The target, a DUF2116 family Zn-ribbon domain-containing protein from Crocinitomicaceae (possibly just one domain of it): MKAVICENCKEEFKGRSNKKFCSSSCKNQFHNQRNKEKNALFTALNRQLQRNYSVLNQTFDIYRSSPVKLEILEKQGFSTDYHTHNFNAPDGSRYVMIYDLGYKHAFDNQVQIVQMEVELN

The starting nanobody (VHH): QVQLQESGGGLVQAGGSLRLSCAASGRIDSDYTMGWFRQAPGKEREFVAAVSGSGEPLYNADSVKGRFTISRDNAKNTVSLQMNSLKPEDTAVYYCAAQRTSSDTNRIKLYWGQGTQVTVSS

Folding the sequences together gives this model.
């Protein structure tokens, strides 16, 4: 038996060297807090992705194939830091994708919005 | 609808050559840009080469520049990829792709083949 530091409460207790928590209460508190932190991050990231998609969709309905200043999107809450994936199209264009909508950079800090046709059952 | 089928893959020694072919079962006219992509295990699918509807090579990825040549035969409804000076890094599943972009709606329609395995041994 040797002195070990509880990972939850940070207090010293006597135990085996591989024991992480001084009690089941501390073990449960530690894991509950971890889960809350993970859920909060997941929620925040998804909210920004959904906002980006909504902004792209609304802007696409107005501009279609016409380039649009990126600042117009940003004023509506769009953030270029969040996307689902990148896509290099056979025509050589590189798109930043948010699900089936995406954009590519154009002249004068503009973007051109695209929609991929998705085949659904 | 366009259906694409690749052929010509196989095992080859480094420095060797292979010619991939892609047959289309639907009409592929000049409105379609055709290309080859590849995917190694654990990696994202990456662009290799593209050819215009008229048969003009558009560009190659830097990693294959000077070694791979794409060509297109609209009469036979085929696209080919000549691969020379093959390296172990070229080992991947190679996919044929067709893209049509509606200019009035800016919507992209993609068609993919099932892929053909290319393995380059050292």
């Amino acid at each position: 038996m040797k002195a070990v530091i509880c990972e939850n409460c940070k207090e010293e207790f006597k135990g085996r060297s591989n024991k992480k928590f001084c009690s089941s209460s501390c073990k449960n508190q530690f894991h509950n807090q971890r889960n809350k932190e993970k859920n909060a991050l997941f929620t925040a990231l998804n909210r920004q992705l959904q906002r980006n998609y909504s902004v792209l969709n609304q802007t696409f309905d107005i501009y279609r194939s016409s380039p649009v200043k990126l600042e117009i999107l940003e004023k509506q809450g769009f953030s270029t830091d969040y996307h689902t994936h990148n896509f290099n199209a056979p025509d050589g264009s590189r798109y930043v994708m948010i699900y089936d909508l995406g954009y590519k950079h154009a002249f004068d800090n503009q973007v051109q919005i695209v929609q991929m046709e998705v085949e659904l059952n | 609808q366009v259906q694409l089928q690749e052929s010509g893959g196989g095992l080859v020694q480094a420095g060797g050559s292979l010619r991939l072919s892609c047959a289309a079962s639907g009409r592929i006219d000049s409105d379609y840009t055709m290309g080859w992509f590849r995917q190694a295990p654990g990696k994202e699918r990456e662009f290799v080469a593209a050819v215009s509807g008229s048969g003009e090579p558009l560009y190659n990825a830097d990693s294959v520049k000077g070694r791979f040549t794409i060509s297109r035969d609209n009469a036979k409804n085929t696209v080919s990829l000549q691969m020379n000076s093959l390296k172990p890094e070229d080992t991947a599943v190679y996919y044929c792709a067709a893209q049509r972009t509606s200019s009035d709606t800016n919507r992209i329609k993609l068609y993919w083949g099932q892929g053909t395995q290319v393995t380059v041994s050292s």

The site lies mostly on the target's strands and loops, at Phe87 to Gly92, Tyr95 and the C-terminal stretch from Ile113 onward, with Phe60, Arg64 and Ser65 alongside. Numbering is sequential along each chain and follows no antibody scheme. All structures and binding changes here are computed, and none is measured.

Each variant is built on the best design so far and compared with it. At first that is the starting nanobody, which has no reliable pose on the target, so its residues have no contacts to assign.

The first variant is Thr33→Val in CDR1. Predicted affinity stays about the same, and the substitution is not kept. Valine, which has a methyl in place of threonine's hydroxyl, does lie against the target's Pro90 and Asp91, but that contact brings no clear benefit.

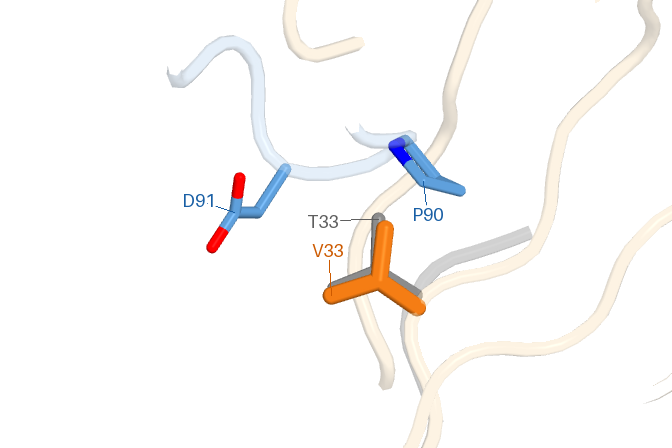
Thr33→Val beside target Pro90 and Asp91, with the old side chain in gray, the new one in orange and target residues in blue. Dashes in these pictures mark polar contacts in a single prediction; the text follows the consensus of the predictions, so the two can differ.

Ser103→Thr adds a methyl group to a CDR3 residue with no known partner. Predicted binding is essentially unchanged. The pose remains uncertain, and serine stays.

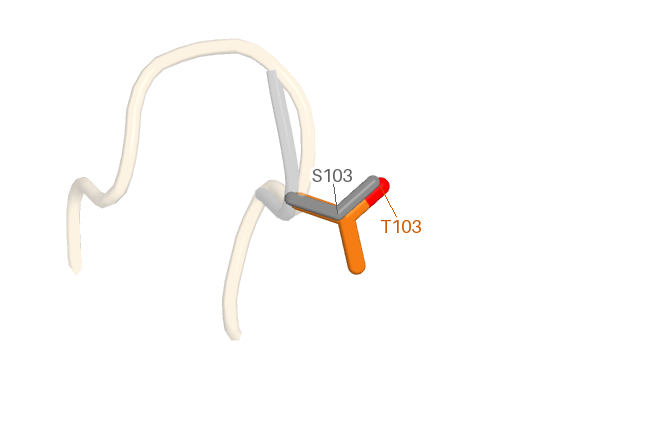
Ser103→Thr, with no target residue near enough to draw.

Gln99→Asn, also in CDR3, keeps the amide and shortens the side chain by one carbon. The result is a predicted loss. Reach may matter here, though neither version has a pose firm enough to show it.

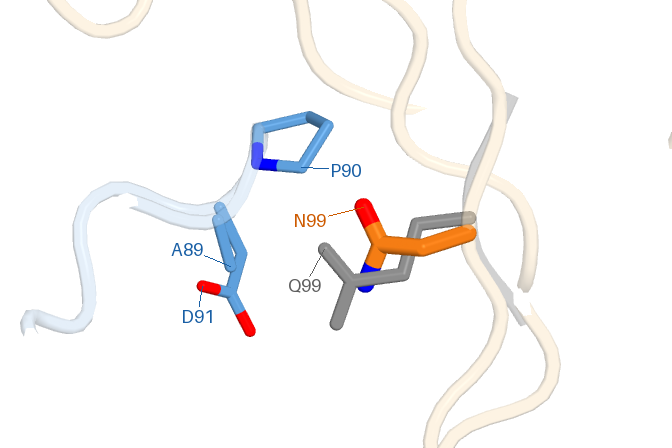
Gln99→Asn with target Ala89, Pro90 and Asp91.

Leu110→Phe puts an aromatic ring in place of a branched aliphatic side chain in CDR3. This variant is predicted to bind more weakly. It has no dependable pose, so a poor fit of the larger ring is only a guess.

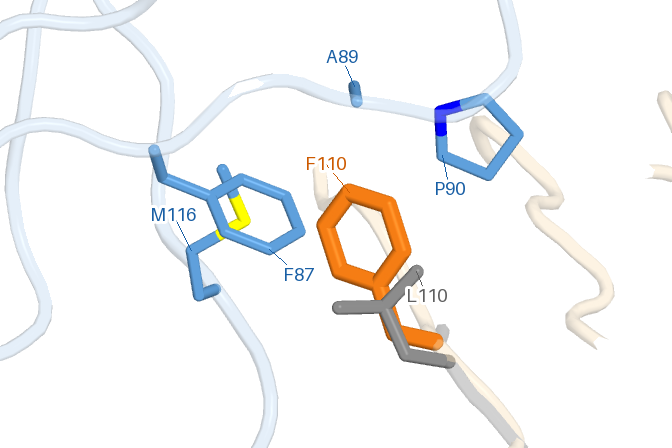
Leu110→Phe with target Phe87, Ala89, Pro90 and Met116.

In CDR2, Tyr59→Met trades a ring and its hydroxyl for a flexible chain. Predicted affinity falls. Both packing surface and a hydrogen-bonding group are given up, but there are no reliable contacts to explain the result.

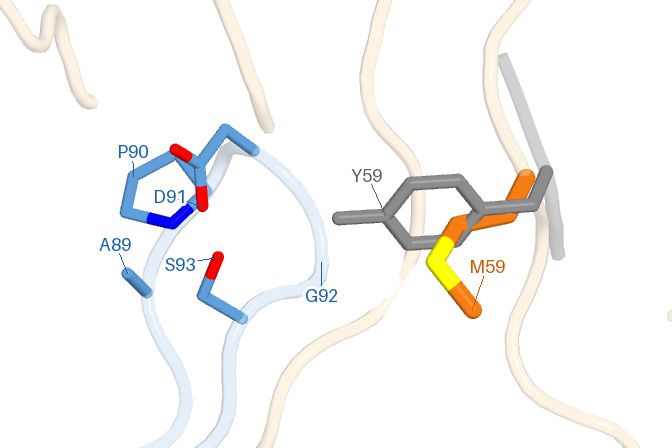
Tyr59→Met with target residues Ala89 through Ser93.

Thr33→Leu tries a longer hydrophobic residue at the CDR1 position. It is predicted to diminish binding, and the nanobody still has no settled placement. Threonine and valine branch at the beta carbon while leucine branches farther out, so shape may be the difference.

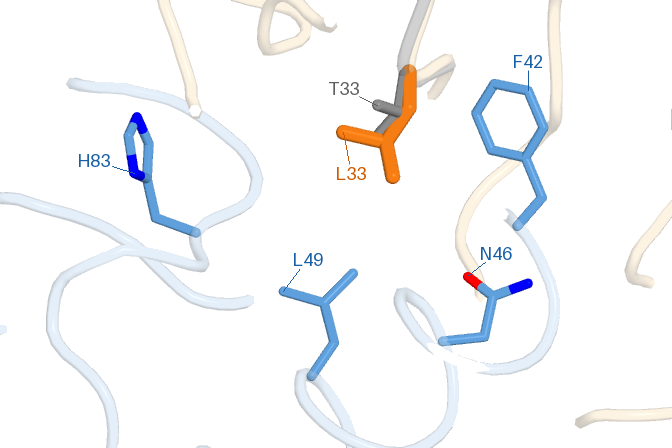
Thr33→Leu, with the old binder laid onto the new pose, near target Phe42, Asn46, Leu49 and His83.

Ala50→Val enlarges a small CDR2 side chain, and predicted affinity is lower. The position may have little spare room, although the uncertain pose cannot confirm that.

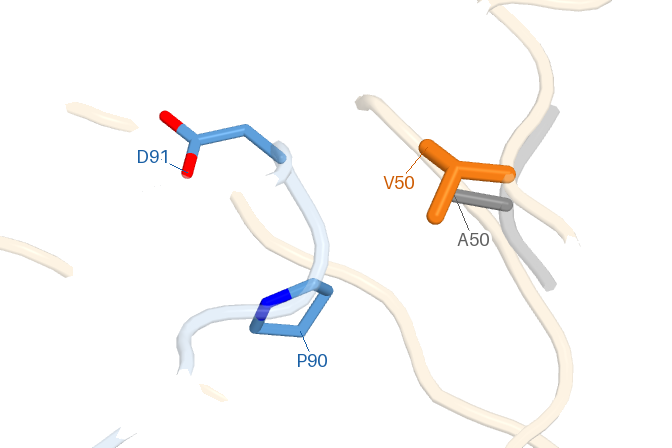
Ala50→Val with target Pro90 and Asp91.

Tyr59→Glu + Asp104→Asn adds a negative charge in CDR2 and removes one in CDR3. The prediction hardly moves, and no clear pose emerges. The two effects could be small or could cancel. The starting nanobody remains the best design so far.

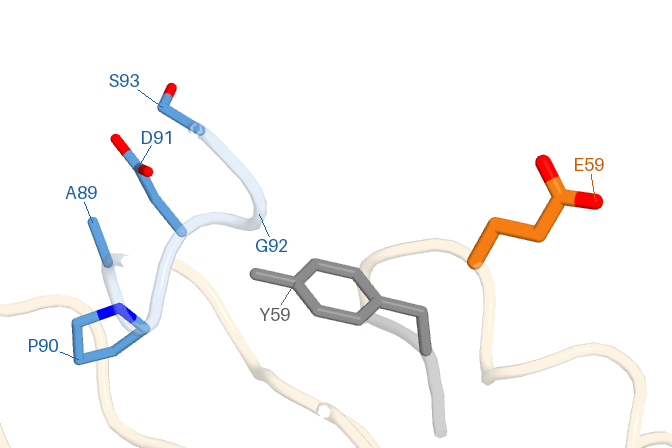
Tyr59→Glu with target residues Ala89 through Ser93.

Arg107→Ile replaces a long, charged CDR3 residue, again without assignable contacts, with a compact hydrophobic one. The predicted gain is large, and this becomes the best design so far. The nanobody now has a defined pose, with Ile107 resting against the target's Glu117.

Its neighbors, Ile108 and Leu110, make backbone-to-backbone hydrogen bonds with the target's Gln115, Glu117 and Glu119, the pattern of one beta strand pairing with another. Isoleucine favors an extended backbone, so it plausibly helps CDR3 form that strand. Charge alone would have suggested keeping arginine next to a glutamate.

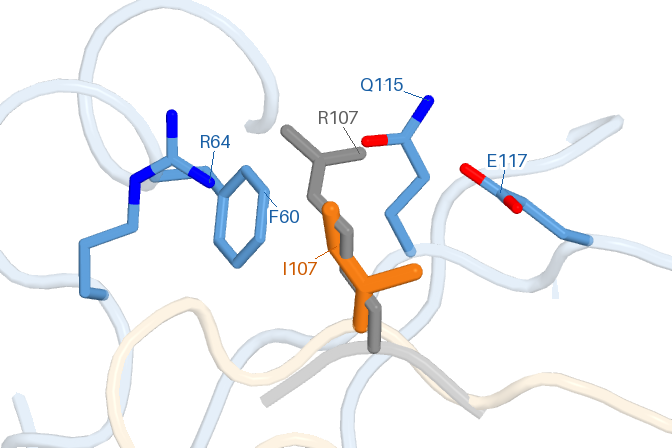
Arg107→Ile with target Phe60, Arg64, Gln115 and Glu117.

Ile108→Arg + Leu110→Ile changes both of those neighbors. Besides their backbone bonds, Ile108 packs against the target's Tyr95, Val114 and Met116, and Leu110 against its Phe87, Pro90 and Val118. Predicted affinity falls sharply, and the defined pose is lost. Putting a charge on that hydrophobic surface is a likely cause, but the altered branching at 110 could also contribute, and this variant cannot separate them.

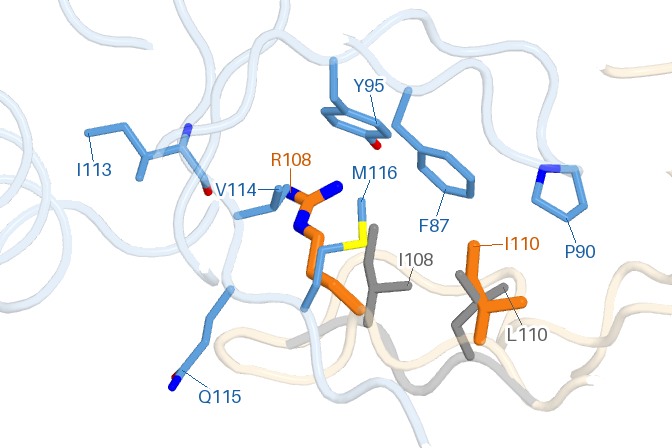
Ile108→Arg + Leu110→Ile, laid onto the earlier design's pose, with target Phe87, Pro90, Tyr95 and Ile113 through Met116.

Thr33→Ile returns to CDR1, where the threonine now sits against the target's Pro90. This variant is predicted to bind more tightly, and Ile33 is carried forward alongside Ile107. The new side chain contacts both Pro90 and Asp91. It keeps the beta branch that leucine lacks and offers more nonpolar surface than valine, which may be why it suits the proline. Those two were tried before Ile107 was in place, however, so the comparison is loose.

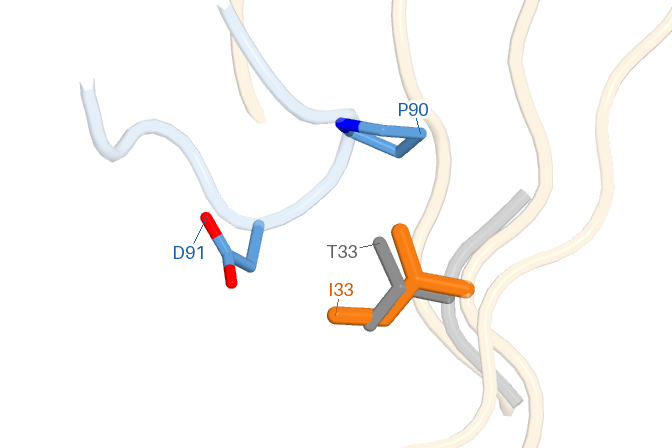
Thr33→Ile with target Pro90 and Asp91.

Ile108→Val removes one carbon from the side chain that covers the target's Tyr95, Val114 and Met116. This gives a predicted loss, so isoleucine stays. Valine keeps the backbone bonds to Gln115 and Glu117 and still meets Val114 and Met116, but it no longer reaches Tyr95. Strand pairing alone is apparently not enough, and the side chain also needs to fill the hydrophobic patch.

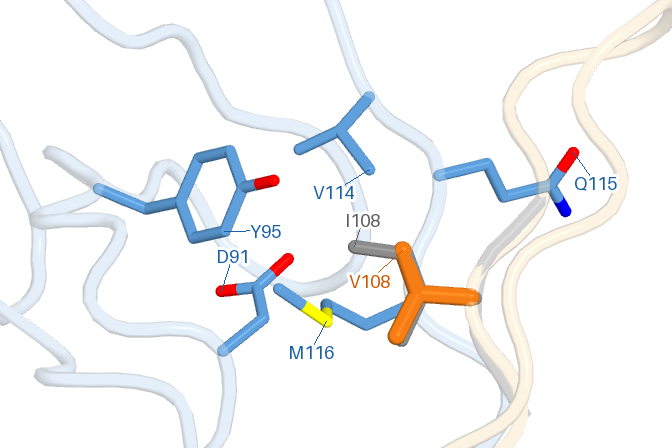
Ile108→Val with target Asp91, Tyr95, Val114, Gln115 and Met116.

Ser52→Arg + Leu58→Gly alters two CDR2 residues. Ser52 has no consistent contact with the target, and Leu58 only grazes its Pro90. Predicted affinity rises, and both substitutions join the best design so far.

Arg52 hydrogen-bonds to the backbone of the target's Asp91. Gly58 makes no lasting contact, but the nanobody's adjacent Tyr59 now packs against Pro90. Arginine's reach may supply a useful bond, and glycine may give the tyrosine room or freedom to settle. Neither was tried alone, so the credit belongs to the pair.

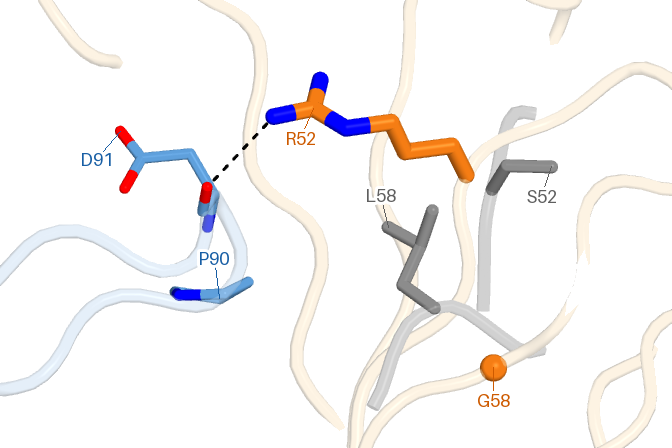
Ser52→Arg + Leu58→Gly with target Pro90 and Asp91.

Ser103→Thr comes up again, now with the serine just brushing the target's Ser65. As before, predicted affinity is about level, and serine is retained. The backbone of Thr103 forms a hydrogen bond with Ser65, but at the rim of the interface such a bond may do little more than replace one with water.

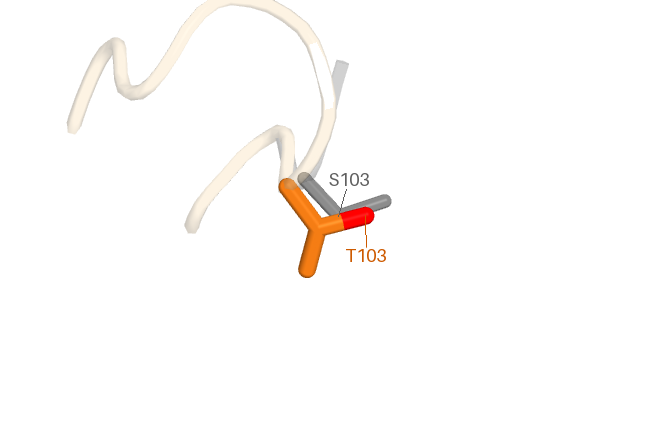
Ser103→Thr in the later design, with no target residue close enough to be shown.

Asp104→Ser + Lys109→Arg changes two CDR3 residues that make only glancing contact, Asp104 with the target's Arg64 and Lys109 with its Glu117. There is no appreciable change in predicted binding, and neither is kept. Ser104 still only skims Arg64, while Arg109 packs against Glu117 and forms salt bridges with Glu117 and Glu119. Exposed salt bridges often yield little once the cost of shedding water is paid, or losing the aspartate near Arg64 may offset them.

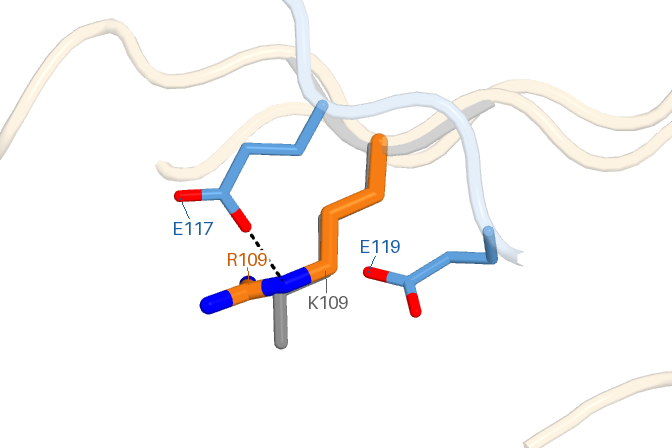
Lys109→Arg with target Glu117 and Glu119.

The best design overall carries Thr33→Ile + Ser52→Arg + Leu58→Gly + Arg107→Ile. Its interface is modelled with confidence, and its predicted affinity is far higher than that of the starting nanobody.

Its sequence: QVQLQESGGGLVQAGGSLRLSCAASGRIDSDYIMGWFRQAPGKEREFVAAVRGSGEPGYNADSVKGRFTISRDNAKNTVSLQMNSLKPEDTAVYYCAAQRTSSDTNIIKLYWGQGTQVTVSS

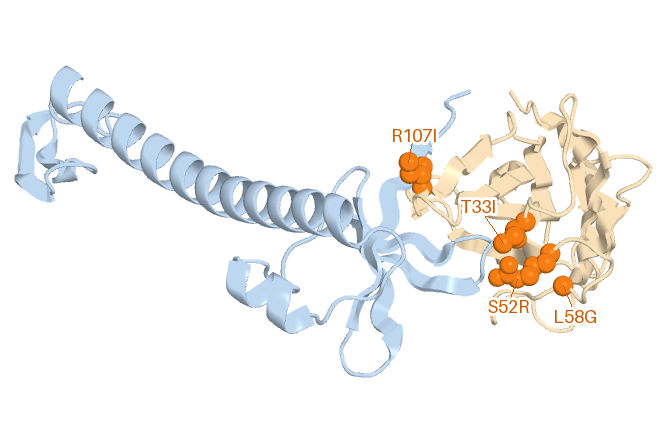
The whole final complex, with the target in pale blue, the binder in pale orange and the side chains that differ from the start as orange spheres.

Above all, the predictions favor a CDR3 that pairs as a strand with the target's Gln115 to Glu119, through the backbones of the binder's Asn106, Ile108 and Leu110. Isoleucine is much preferred to arginine at 107. Position 108 wants a hydrophobic side chain long enough to reach the target's Tyr95 as well as Val114 and Met116, and leucine at 110 fits against its Phe87 and Val118. The binder's framework residues Phe37 and Trp112 also cover Phe87, though neither was varied.

The second anchor is the target's Pro90 and Asp91. The models favor nonpolar surface around the proline, supplied by the binder's Ile33, Phe37, Ala50 and Tyr59. They also place hydrogen-bond donors on this turn: the binder's Tyr59 to the Pro90 backbone, Arg52 (introduced together with Gly58) to the Asp91 backbone, and Gln99 to both the backbone and side chain of Asp91.

The predictions argue against shortening Ile108 or combining Arg108 with Ile110. They also disfavor Leu33, Val50, Met59, Asn99 and Phe110, though these were tried only before the nanobody had a defined pose. The extra polar contacts made from positions 103 and 109 bring no clear predicted gain in the variants tried.